# Questions about a nanobody and a nucleotidyltransferase domain

The target's only tryptophan sits on a strand near the end of its chain. Together with a helix and neighbouring loops, that strand forms the binding site examined here, on a nucleotidyltransferase domain-containing protein from Nitrospirota.

Target sequence: MKTASSPTYYLNYNEQKALGVIIRKVSSLYPMINKIILYGSKARGDFTEESDLDILFIADYPVARAEKFGIYDIIYEFQTEHDVVISAVFSTVSDFHEAVRPVLRQIHLEGLTLWSRE

Starting nanobody: EVQLQASGGGFVQPGGSLRLSCAASGAAFFLYSAGWFRQAPGKEREFVSAIDSGGGPTHYYADSVKGRFTISRDNSKNTVYLQMNSLRAEDTATYYCAWSLAGIRPDEVQYWGQGTQVTVSS

Here is the predicted structure of the unmutated complex.
């Protein structure tokens, strides 16, 4: 069995605060969002001070352009307020399960669930 | 699936000790701040203790428990602990663990445990 022994402190205080607020707002305003996953260097532990927070939003159905812009606006607001950089991608549950894109395959290997609606 | 399991409660005489545990699974809980709240019958839920995930100050205690209770965590097991020493009748309550990426205020908590009863009686 492979146990990920991850260091306790990959996310600094500002990053934790920003993600917490973003997760609460997005989950409240966008009920189609089912799960939120951290991936990339912050999930792997090989980050630098300049590393982005790489976030996948998983939705029950494809997120429309207007809804994506609403979510980007939320991210941008708290990204600026907390001096963090967040990079967001979207997938449906089915596309994520099938792992049809390289980024989704990588997230299956390294992704850490931040929040899930269930 | 996120699951939280709190345990370690029970009956104890004044001056005694108990150790509460709350194991979490289904998300990357080592990234979360964790804490304990308690609620006695007929009273509001109150903060007991919290421990940050990283980056800042690590341990917080309500004045009523400082010096008697110790919070700790084991991130390899995604588990938070509350060592309760020198217990008093006033510590009698249901104790709830809490996990959050944001702050550990009740309105910021993302996951609550089911609660475990602590009864201190002479």
């Amino acid at each position: 069995m492979k146990t990920a022994s991850s260091p306790t402190y990959y996310l600094n205080y500002n990053e934790q605060k920003a993600l917490g607020v973003i997760i609460r707002k997005v989950s409240s305003l966008y009920p189609m969002i089912n799960k939120i996953i951290l991936y990339g260097s912050k999930a792997r532990g090989d980050f630098t001070e300049e590393s982005d927070l790489d976030i996948l939003f998983i939705a029950d159905y494809p997120v429309a352009r207007a809804e994506k812009f609403g979510i980007y606006d939320i991210i941008y607001e708290f990204q600026t307020e907390h001096d963090v950089v967040i990079s967001a991608v979207f997938s449906t549950v089915s596309d994520f399960h099938e792992a049809v894109r390289p980024v989704l395959r990588q997230i299956h290997l390294e992704g850490l669930t931040l929040w899930s609606r269930e | 699936e996120v699951q939280l399991q709190a345990s370690g409660g029970g009956f104890v005489q004044p001056g005694g000790s108990l150790r509460l545990s709350c194991a979490a699974s289904g998300a990357a809980f080592f990234l979360y701040s964790a804490g304990w709240f308690r609620q006695a019958p007929g009273k509001e839920r109150e903060f007991v203790s919290a421990i940050d995930s990283g980056g800042g100050p690590t341990h917080y205690y309500a004045d009523s428990v400082k010096g008697r209770f110790t919070i700790s965590r084991d991130n390899s097991k995604n588990t938070v602990y509350l060592q309760m020493n020198s217990l008093r009748a006033e510590d009698t309550a249901t104790y709830y663990c809490a996990w959050s990426l944001a702050g550990i205020r009740p309105d910021e908590v993302q996951y609550w445990g089911q609660g475990t009863q602590v009864t201190v009686s002479s």

All structures and changes in binding here are predictions, not measurements. Residues are numbered sequentially along each chain, without an antibody numbering scheme. Each candidate carries two substitutions in the nanobody, whose binding loops are CDR1, CDR2 and CDR3, and is compared with the baseline, the best design so far.

## Serine 53 to tryptophan, glycine 55 to methionine

Would these substitutions hurt the binder's grip on the target? Yes, they are predicted to weaken it. In CDR2, Ser53 hydrogen-bonds to target Gln16, while Gly55 grazes target Tyr9. Two bulky replacements may crowd this spot, but the candidate has no reliable pose to confirm that.

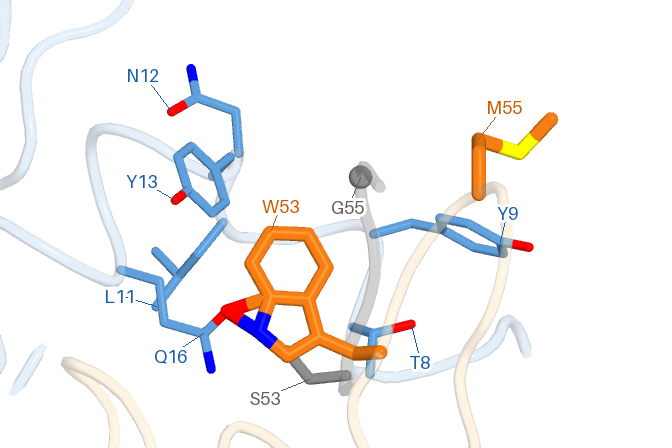
Serine 53 to tryptophan and glycine 55 to methionine near target Tyr9 and Gln16, with old side chains gray, new ones orange and target residues blue. These views use one predicted model apiece and draw its polar contacts as dashes; only those that persist from model to model count as bonds in the text.

## Phenylalanine 30 to arginine, aspartate 107 to leucine

If these were the only differences from the baseline, would binding remain the same? No, it is expected to decrease, and the binding arrangement becomes uncertain. Phe30 in CDR1 rests against target Thr8 and Leu112, where a charge may be unwelcome. In CDR3, Asp107 hydrogen-bonds to target Arg24 through its backbone, which leucine could also do in principle.

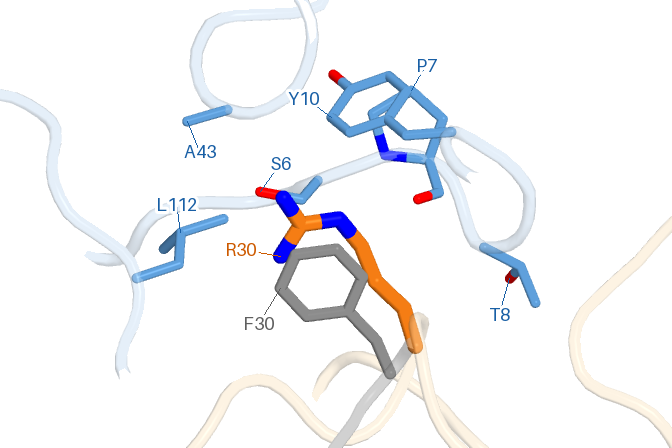
Phenylalanine 30 to arginine, overlaid on the baseline pose near target Thr8 and Leu112.

## Phenylalanine 30 to tyrosine, alanine 102 to phenylalanine

Can this pair be regarded as beneficial for engaging the target? No, it is predicted to be strongly detrimental. Tyrosine adds a hydroxyl to the ring beside target Leu112, and phenylalanine enlarges CDR3's Ala102, which lies against Gly20 in the target helix. Without a dependable pose, neither can be singled out.

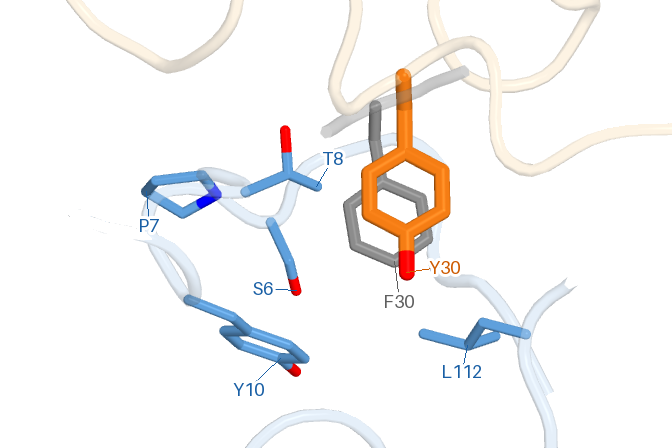
Phenylalanine 30 to tyrosine beside target Pro7, Thr8 and Leu112.

## Phenylalanine 30 to leucine, tyrosine 32 to lysine

How do these substitutions change affinity? They probably lower it sharply, and the model finds no convincing placement. Both remove CDR1 rings: Phe30 covers target Thr8 and Leu112, and Tyr32 hydrogen-bonds to the backbone of target Leu114. Flexible, charged lysine may be a poor stand-in for tyrosine.

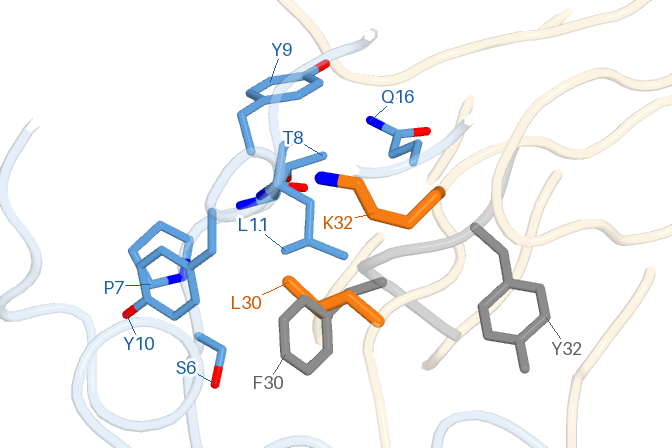
Phenylalanine 30 to leucine and tyrosine 32 to lysine, overlaid on the baseline pose near target Thr8 and Leu11.

## Proline 57 to glycine, glutamate 108 to aspartate

Is it true that these substitutions leave binding unaffected? Yes, predicted binding is essentially unchanged. Position 57 in CDR2 makes no lasting contact either way. In CDR3, Glu108's salt bridge to target Lys17 gives way to one from Asp108 to target Arg24, apparently an even trade. The starting design remains the baseline.

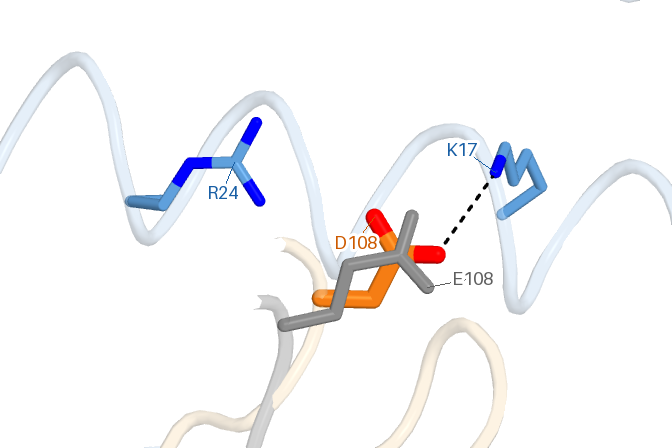
Glutamate 108 to aspartate beside target Lys17 and Arg24.

## Leucine 31 to phenylalanine, glutamine 110 to asparagine

Would this candidate have a poorer grip? No, the modelled grip improves. Leu31 in CDR1 leans on target Leu11, whereas Phe31 also reaches Thr8, Tyr10, Leu38, Leu112 and Leu114. Position 110 in CDR3 still only skims the target helix, and binder Leu101 gains contact with target Leu19. A broad ring filling a leucine-rich patch is the likelier explanation, though it is not tested alone. Both substitutions enter the baseline.

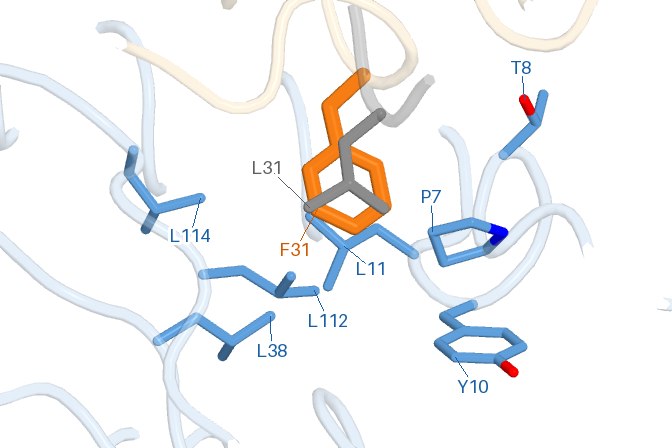
Leucine 31 to phenylalanine among target Leu11, Leu38, Leu112 and Leu114.

## Alanine 27 to asparagine, tyrosine 111 to phenylalanine

Would binding stay the same with just these differences? No, it is predicted to fall steeply, with no trustworthy pose. Ala27 in CDR1 nestles against target Thr113. Tyr111 in CDR3 lies against target Trp115 and hydrogen-bonds to it and to the Ser116 backbone. Phenylalanine keeps the ring but lacks the hydroxyl, a plausible cost.

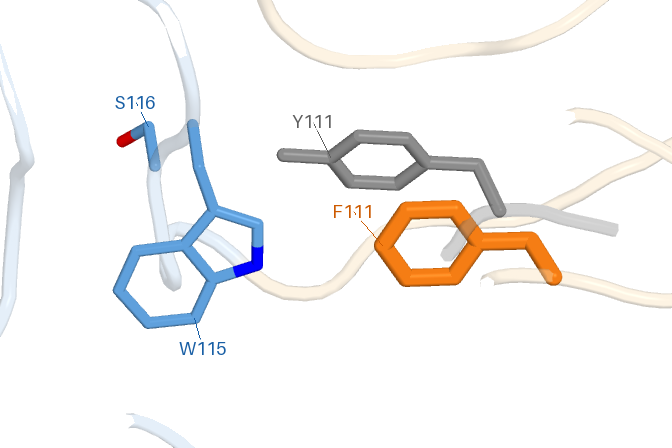
Tyrosine 111 to phenylalanine beside target Trp115 and Ser116.

## Asparagine 110 to threonine, tyrosine 111 to arginine

Do these substitutions benefit target engagement? No, they are computed to be very harmful, leaving the pose unresolved. Asn110 only brushes target Gly20, Ile23 and Arg24, so suspicion falls on position 111. Arginine can donate hydrogen bonds, but may not reproduce tyrosine's fit against target Trp115.

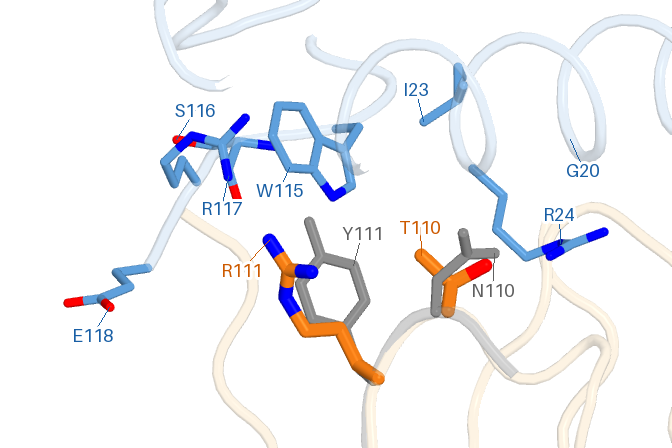
Asparagine 110 to threonine and tyrosine 111 to arginine, overlaid on the baseline pose near target Ile23, Arg24 and Trp115.

## Phenylalanine 30 to leucine, tyrosine 111 to arginine

What happens to affinity with this pairing? It probably drops a long way. The candidate gives up one ring against target Pro7 and Leu112 and another against Trp115, and yields no credible pose. Each substitution has already appeared in an unfavorable pair, so their shares remain unclear.

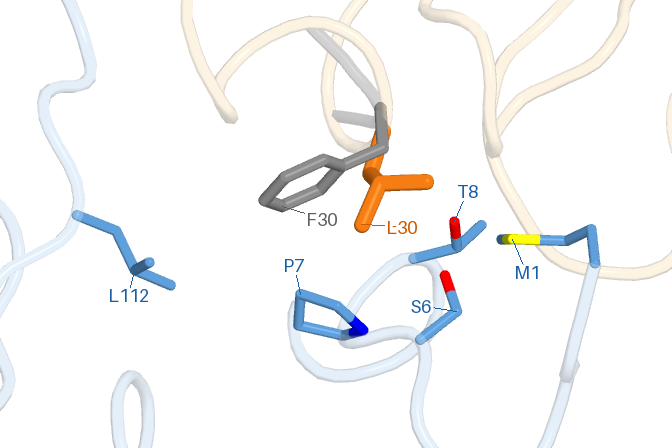
Phenylalanine 30 to leucine, overlaid on the baseline pose near target Pro7 and Leu112.

## Tyrosine 32 to phenylalanine, alanine 102 to asparagine

Is it true that binding is indifferent to these substitutions? No, a large drop is predicted, and the placement is uncertain. Phenylalanine cannot make Tyr32's side-chain hydrogen bond to the target Leu114 backbone, while asparagine brings a polar amide toward target Gly20. Either could contribute.

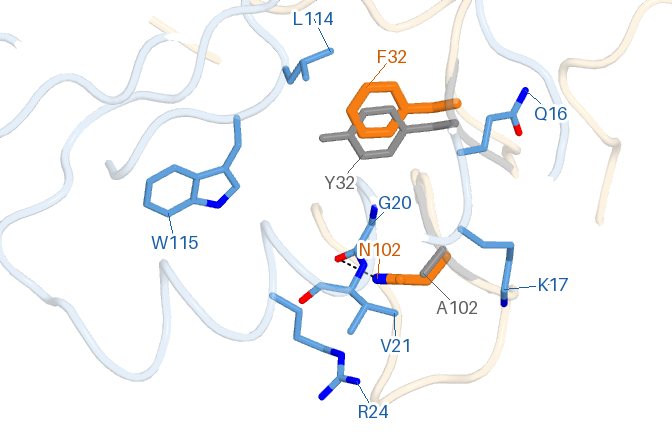
Tyrosine 32 to phenylalanine and alanine 102 to asparagine near target Gly20 and Leu114.

## Serine 53 to threonine, leucine 101 to tyrosine

Would these substitutions loosen the binder's hold? Yes, considerably, according to the prediction. Threonine keeps a hydroxyl for target Gln16 but adds a methyl branch. Leu101 in CDR3 sits on target Gln16, Leu19 and Gly20, where tyrosine's hydroxyl might lack a partner. No firm pose emerges to check either idea.

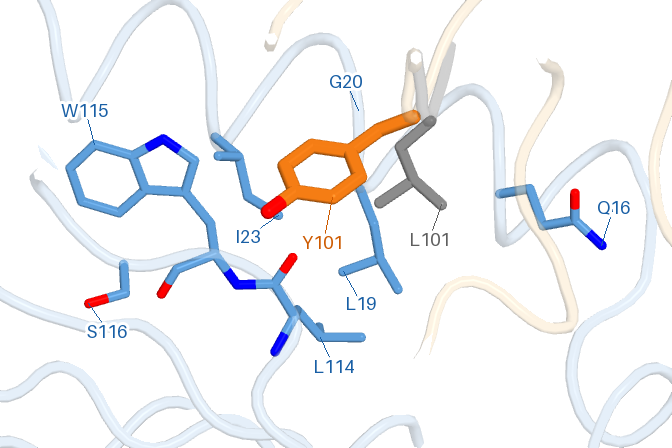
Leucine 101 to tyrosine, overlaid on the baseline pose near target Gln16, Leu19 and Gly20.

## Glycine 26 to aspartate, leucine 101 to tryptophan

If only these positions changed, would binding hold steady? No, it is expected to decline greatly, without a well-defined pose. Gly26 in CDR1 just touches target Thr113, and aspartate adds charge and restricts the backbone. Tryptophan may be too large for the space beside target Leu19 and Gly20.

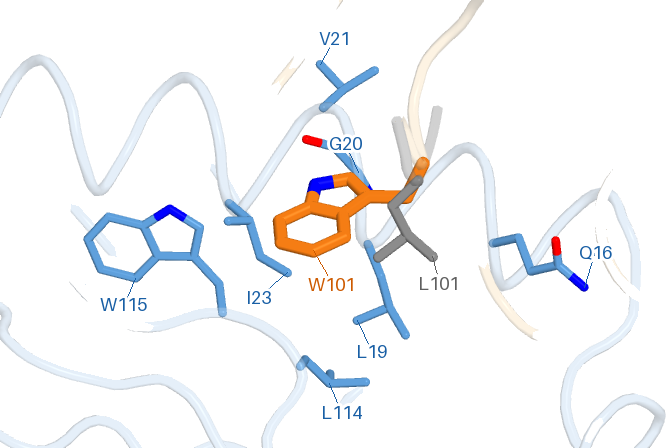
Leucine 101 to tryptophan, overlaid on the baseline pose near target Leu19, Gly20 and Ile23.

## Phenylalanine 30 to proline, alanine 102 to aspartate

Can these substitutions be counted as helpful? No, they are modelled as detrimental. Asp102 keeps contact with target Gly20, adds Val21 and forms a salt bridge with Arg24, which binder Glu108 now also touches. However, Pro30 retains target Pro7 but loses Leu112, and binder Leu101 loses target Leu19. The lost hydrophobic packing seems to outweigh the new charge pair.

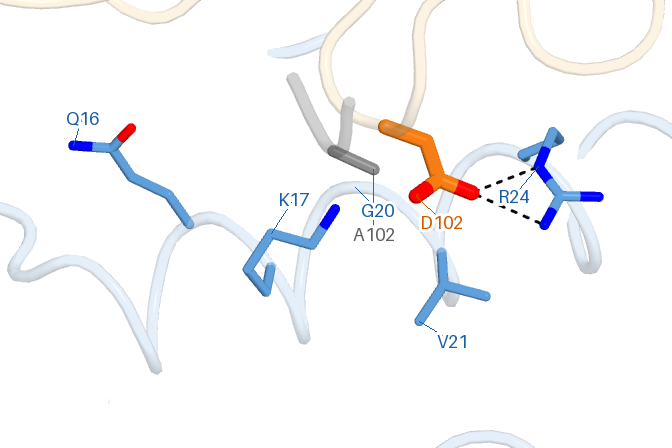
Alanine 102 to aspartate beside target Gly20, Val21 and Arg24.

## Glycine 55 to arginine, leucine 101 to phenylalanine

How does this pair affect affinity? It probably raises it. Arg55 lies against target Tyr9, where glycine has no stable contact. Phe101 keeps leucine's contacts with target Gln16, Leu19 and Gly20 and extends to Ile23 and Leu114, while binder Phe31 gains a backbone hydrogen bond to target Gln16. The nonpolar ring at 101 appears well suited to spanning helix and strand, though Arg55 may share the credit. Both are carried forward.

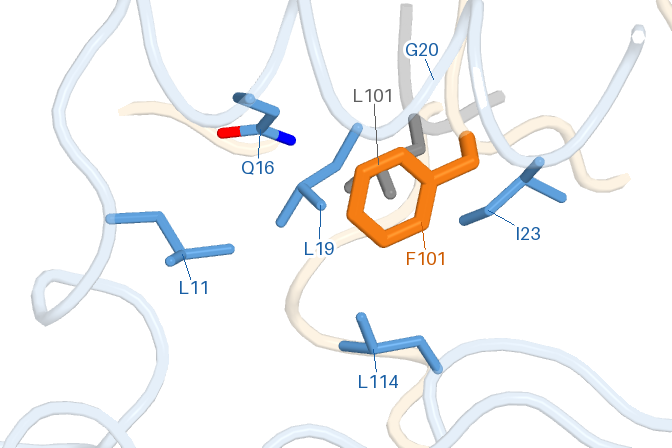
Leucine 101 to phenylalanine among target Leu19, Gly20, Ile23 and Leu114.

## Aspartate 107 to glutamate, asparagine 110 to phenylalanine

Is it true that this pair makes no difference to binding? No, predicted binding drops. Position 107 grazes target Arg24 either way. Phe110 turns asparagine's glancing contacts into packing against target Gly20, Ile23, Arg24 and Trp115, and binder Ala102 gains target Lys17. Yet Phe101 loses target Ile23, suggesting that the two rings compete for space.

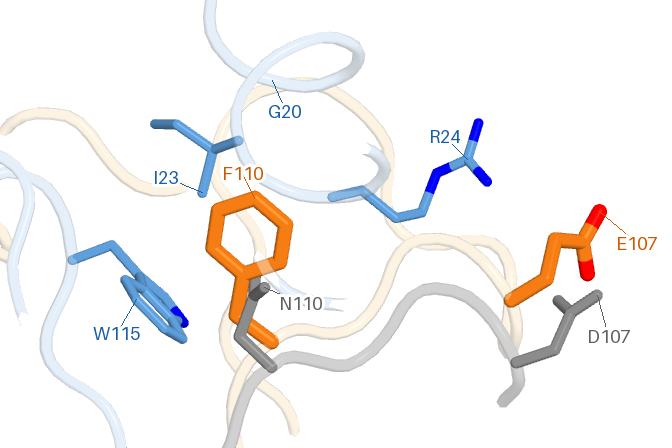
Aspartate 107 to glutamate and asparagine 110 to phenylalanine near target Ile23, Arg24 and Trp115.

## Serine 53 to threonine, phenylalanine 101 to tyrosine

Would these substitutions hurt the grip? Yes, severe weakening is predicted, and no pose is secure. Tyrosine adds a hydroxyl to a ring lying among target Leu19, Ile23 and Leu114, where shedding water could be costly. It again comes with Thr53, which may disturb the bond to target Gln16, so their effects cannot be separated.

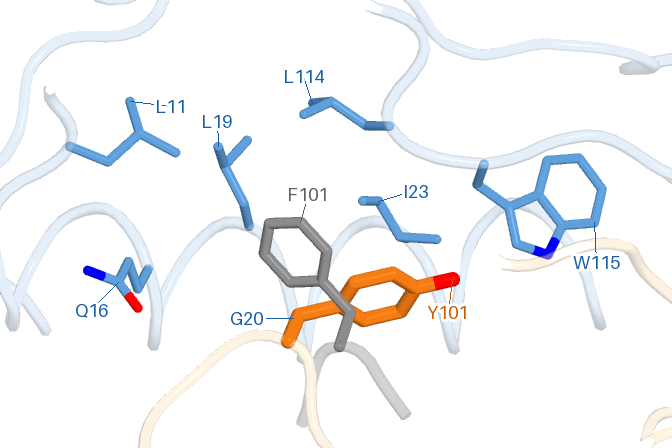
Phenylalanine 101 to tyrosine among target Leu19, Ile23 and Leu114.

## Phenylalanine 30 to glutamine, tyrosine 111 to phenylalanine

With only these differences, would binding match the baseline's? No, it is computed to be far weaker, with the arrangement in doubt. Polar glutamine replaces a ring against target Pro7 and Thr8. Phe111 could still cover target Trp115 and Glu118, but has no hydroxyl to offer the Ser116 backbone.

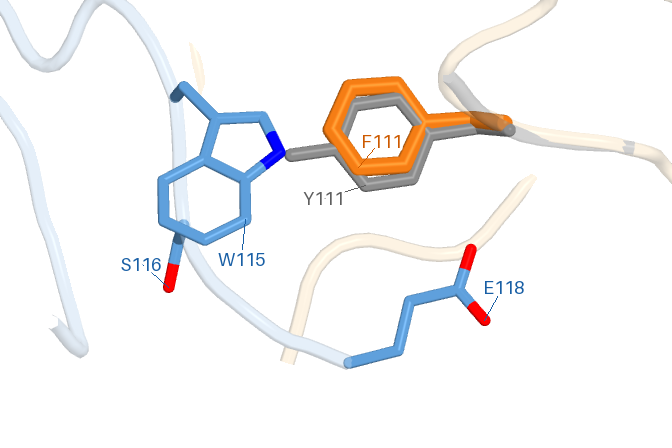
Tyrosine 111 to phenylalanine, overlaid on the baseline pose near target Trp115, Ser116 and Glu118.

## Alanine 102 to phenylalanine, arginine 105 to glutamate

Can this pair be regarded as beneficial? Yes, it is predicted to help. The pose shifts, and Phe102 lies against target Tyr13, Gln16 and Lys17 in place of alanine's contact with Gly20. Phe101 gains a backbone hydrogen bond to target Gln16. Position 105 in CDR3 has no persistent contact before or after, though its charge reversal could matter indirectly. Phe102 fares badly alongside Tyr30 in the starting design, so its value may depend on its surroundings. Both substitutions are kept.

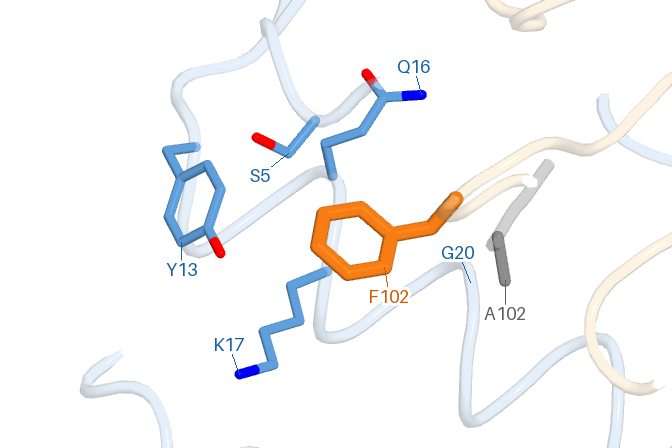
Alanine 102 to phenylalanine beside target Tyr13, Gln16 and Lys17.

## What does this target want from a binder?

This last candidate is the best overall, with a confidently modelled interface and far better predicted binding than the start. It carries Phe31, Arg55, Phe101, Phe102, Glu105 and Asn110.

Final nanobody: EVQLQASGGGFVQPGGSLRLSCAASGAAFFFYSAGWFRQAPGKEREFVSAIDSGRGPTHYYADSVKGRFTISRDNSKNTVYLQMNSLRAEDTATYYCAWSFFGIEPDEVNYWGQGTQVTVSS

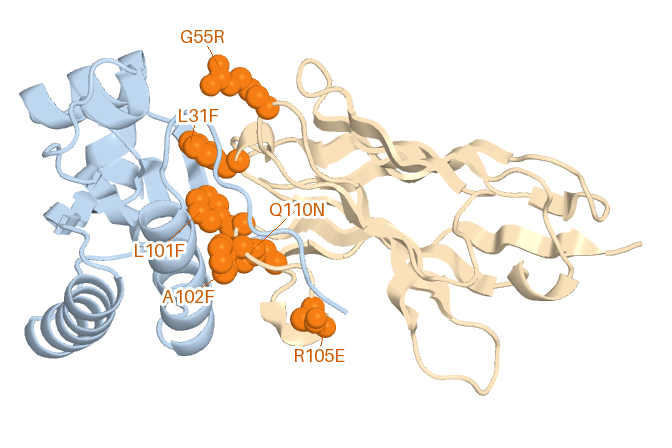
The final complex, with the target pale blue, the binder pale orange and side chains that differ from the start as orange spheres.

The predictions favor nonpolar rings at three binder positions: Phe31 on the target's leucine patch, Phe101 between helix and strand, and Phe102 along the helix. Target Gln16 touches all three and hydrogen-bonds to the backbones of the first two.

Along the target strand, they favor keeping hydrogen bonds, from binder Tyr32 to the Leu114 backbone and from Tyr111 to Trp115 and the Ser116 backbone. Small Ala27 and Ala28 sit at target Thr113, the latter pairing backbone to backbone. At the edges, framework Val2 touches target Ser116 and Glu118, and Glu108 rests on target Arg24.

The predictions discourage replacing binder Phe30, Tyr32, Ser53 or Tyr111, putting tyrosine or tryptophan at 101, and crowding Phe101 with a ring at 110. These cautions all come from paired substitutions, and Phe30 and Ser53 are not among the final pose's main contacts. Overall, the predictions favor well-fitted hydrophobic packing with the strand's hydrogen bonds intact, while candidates with new salt bridges show no net gain.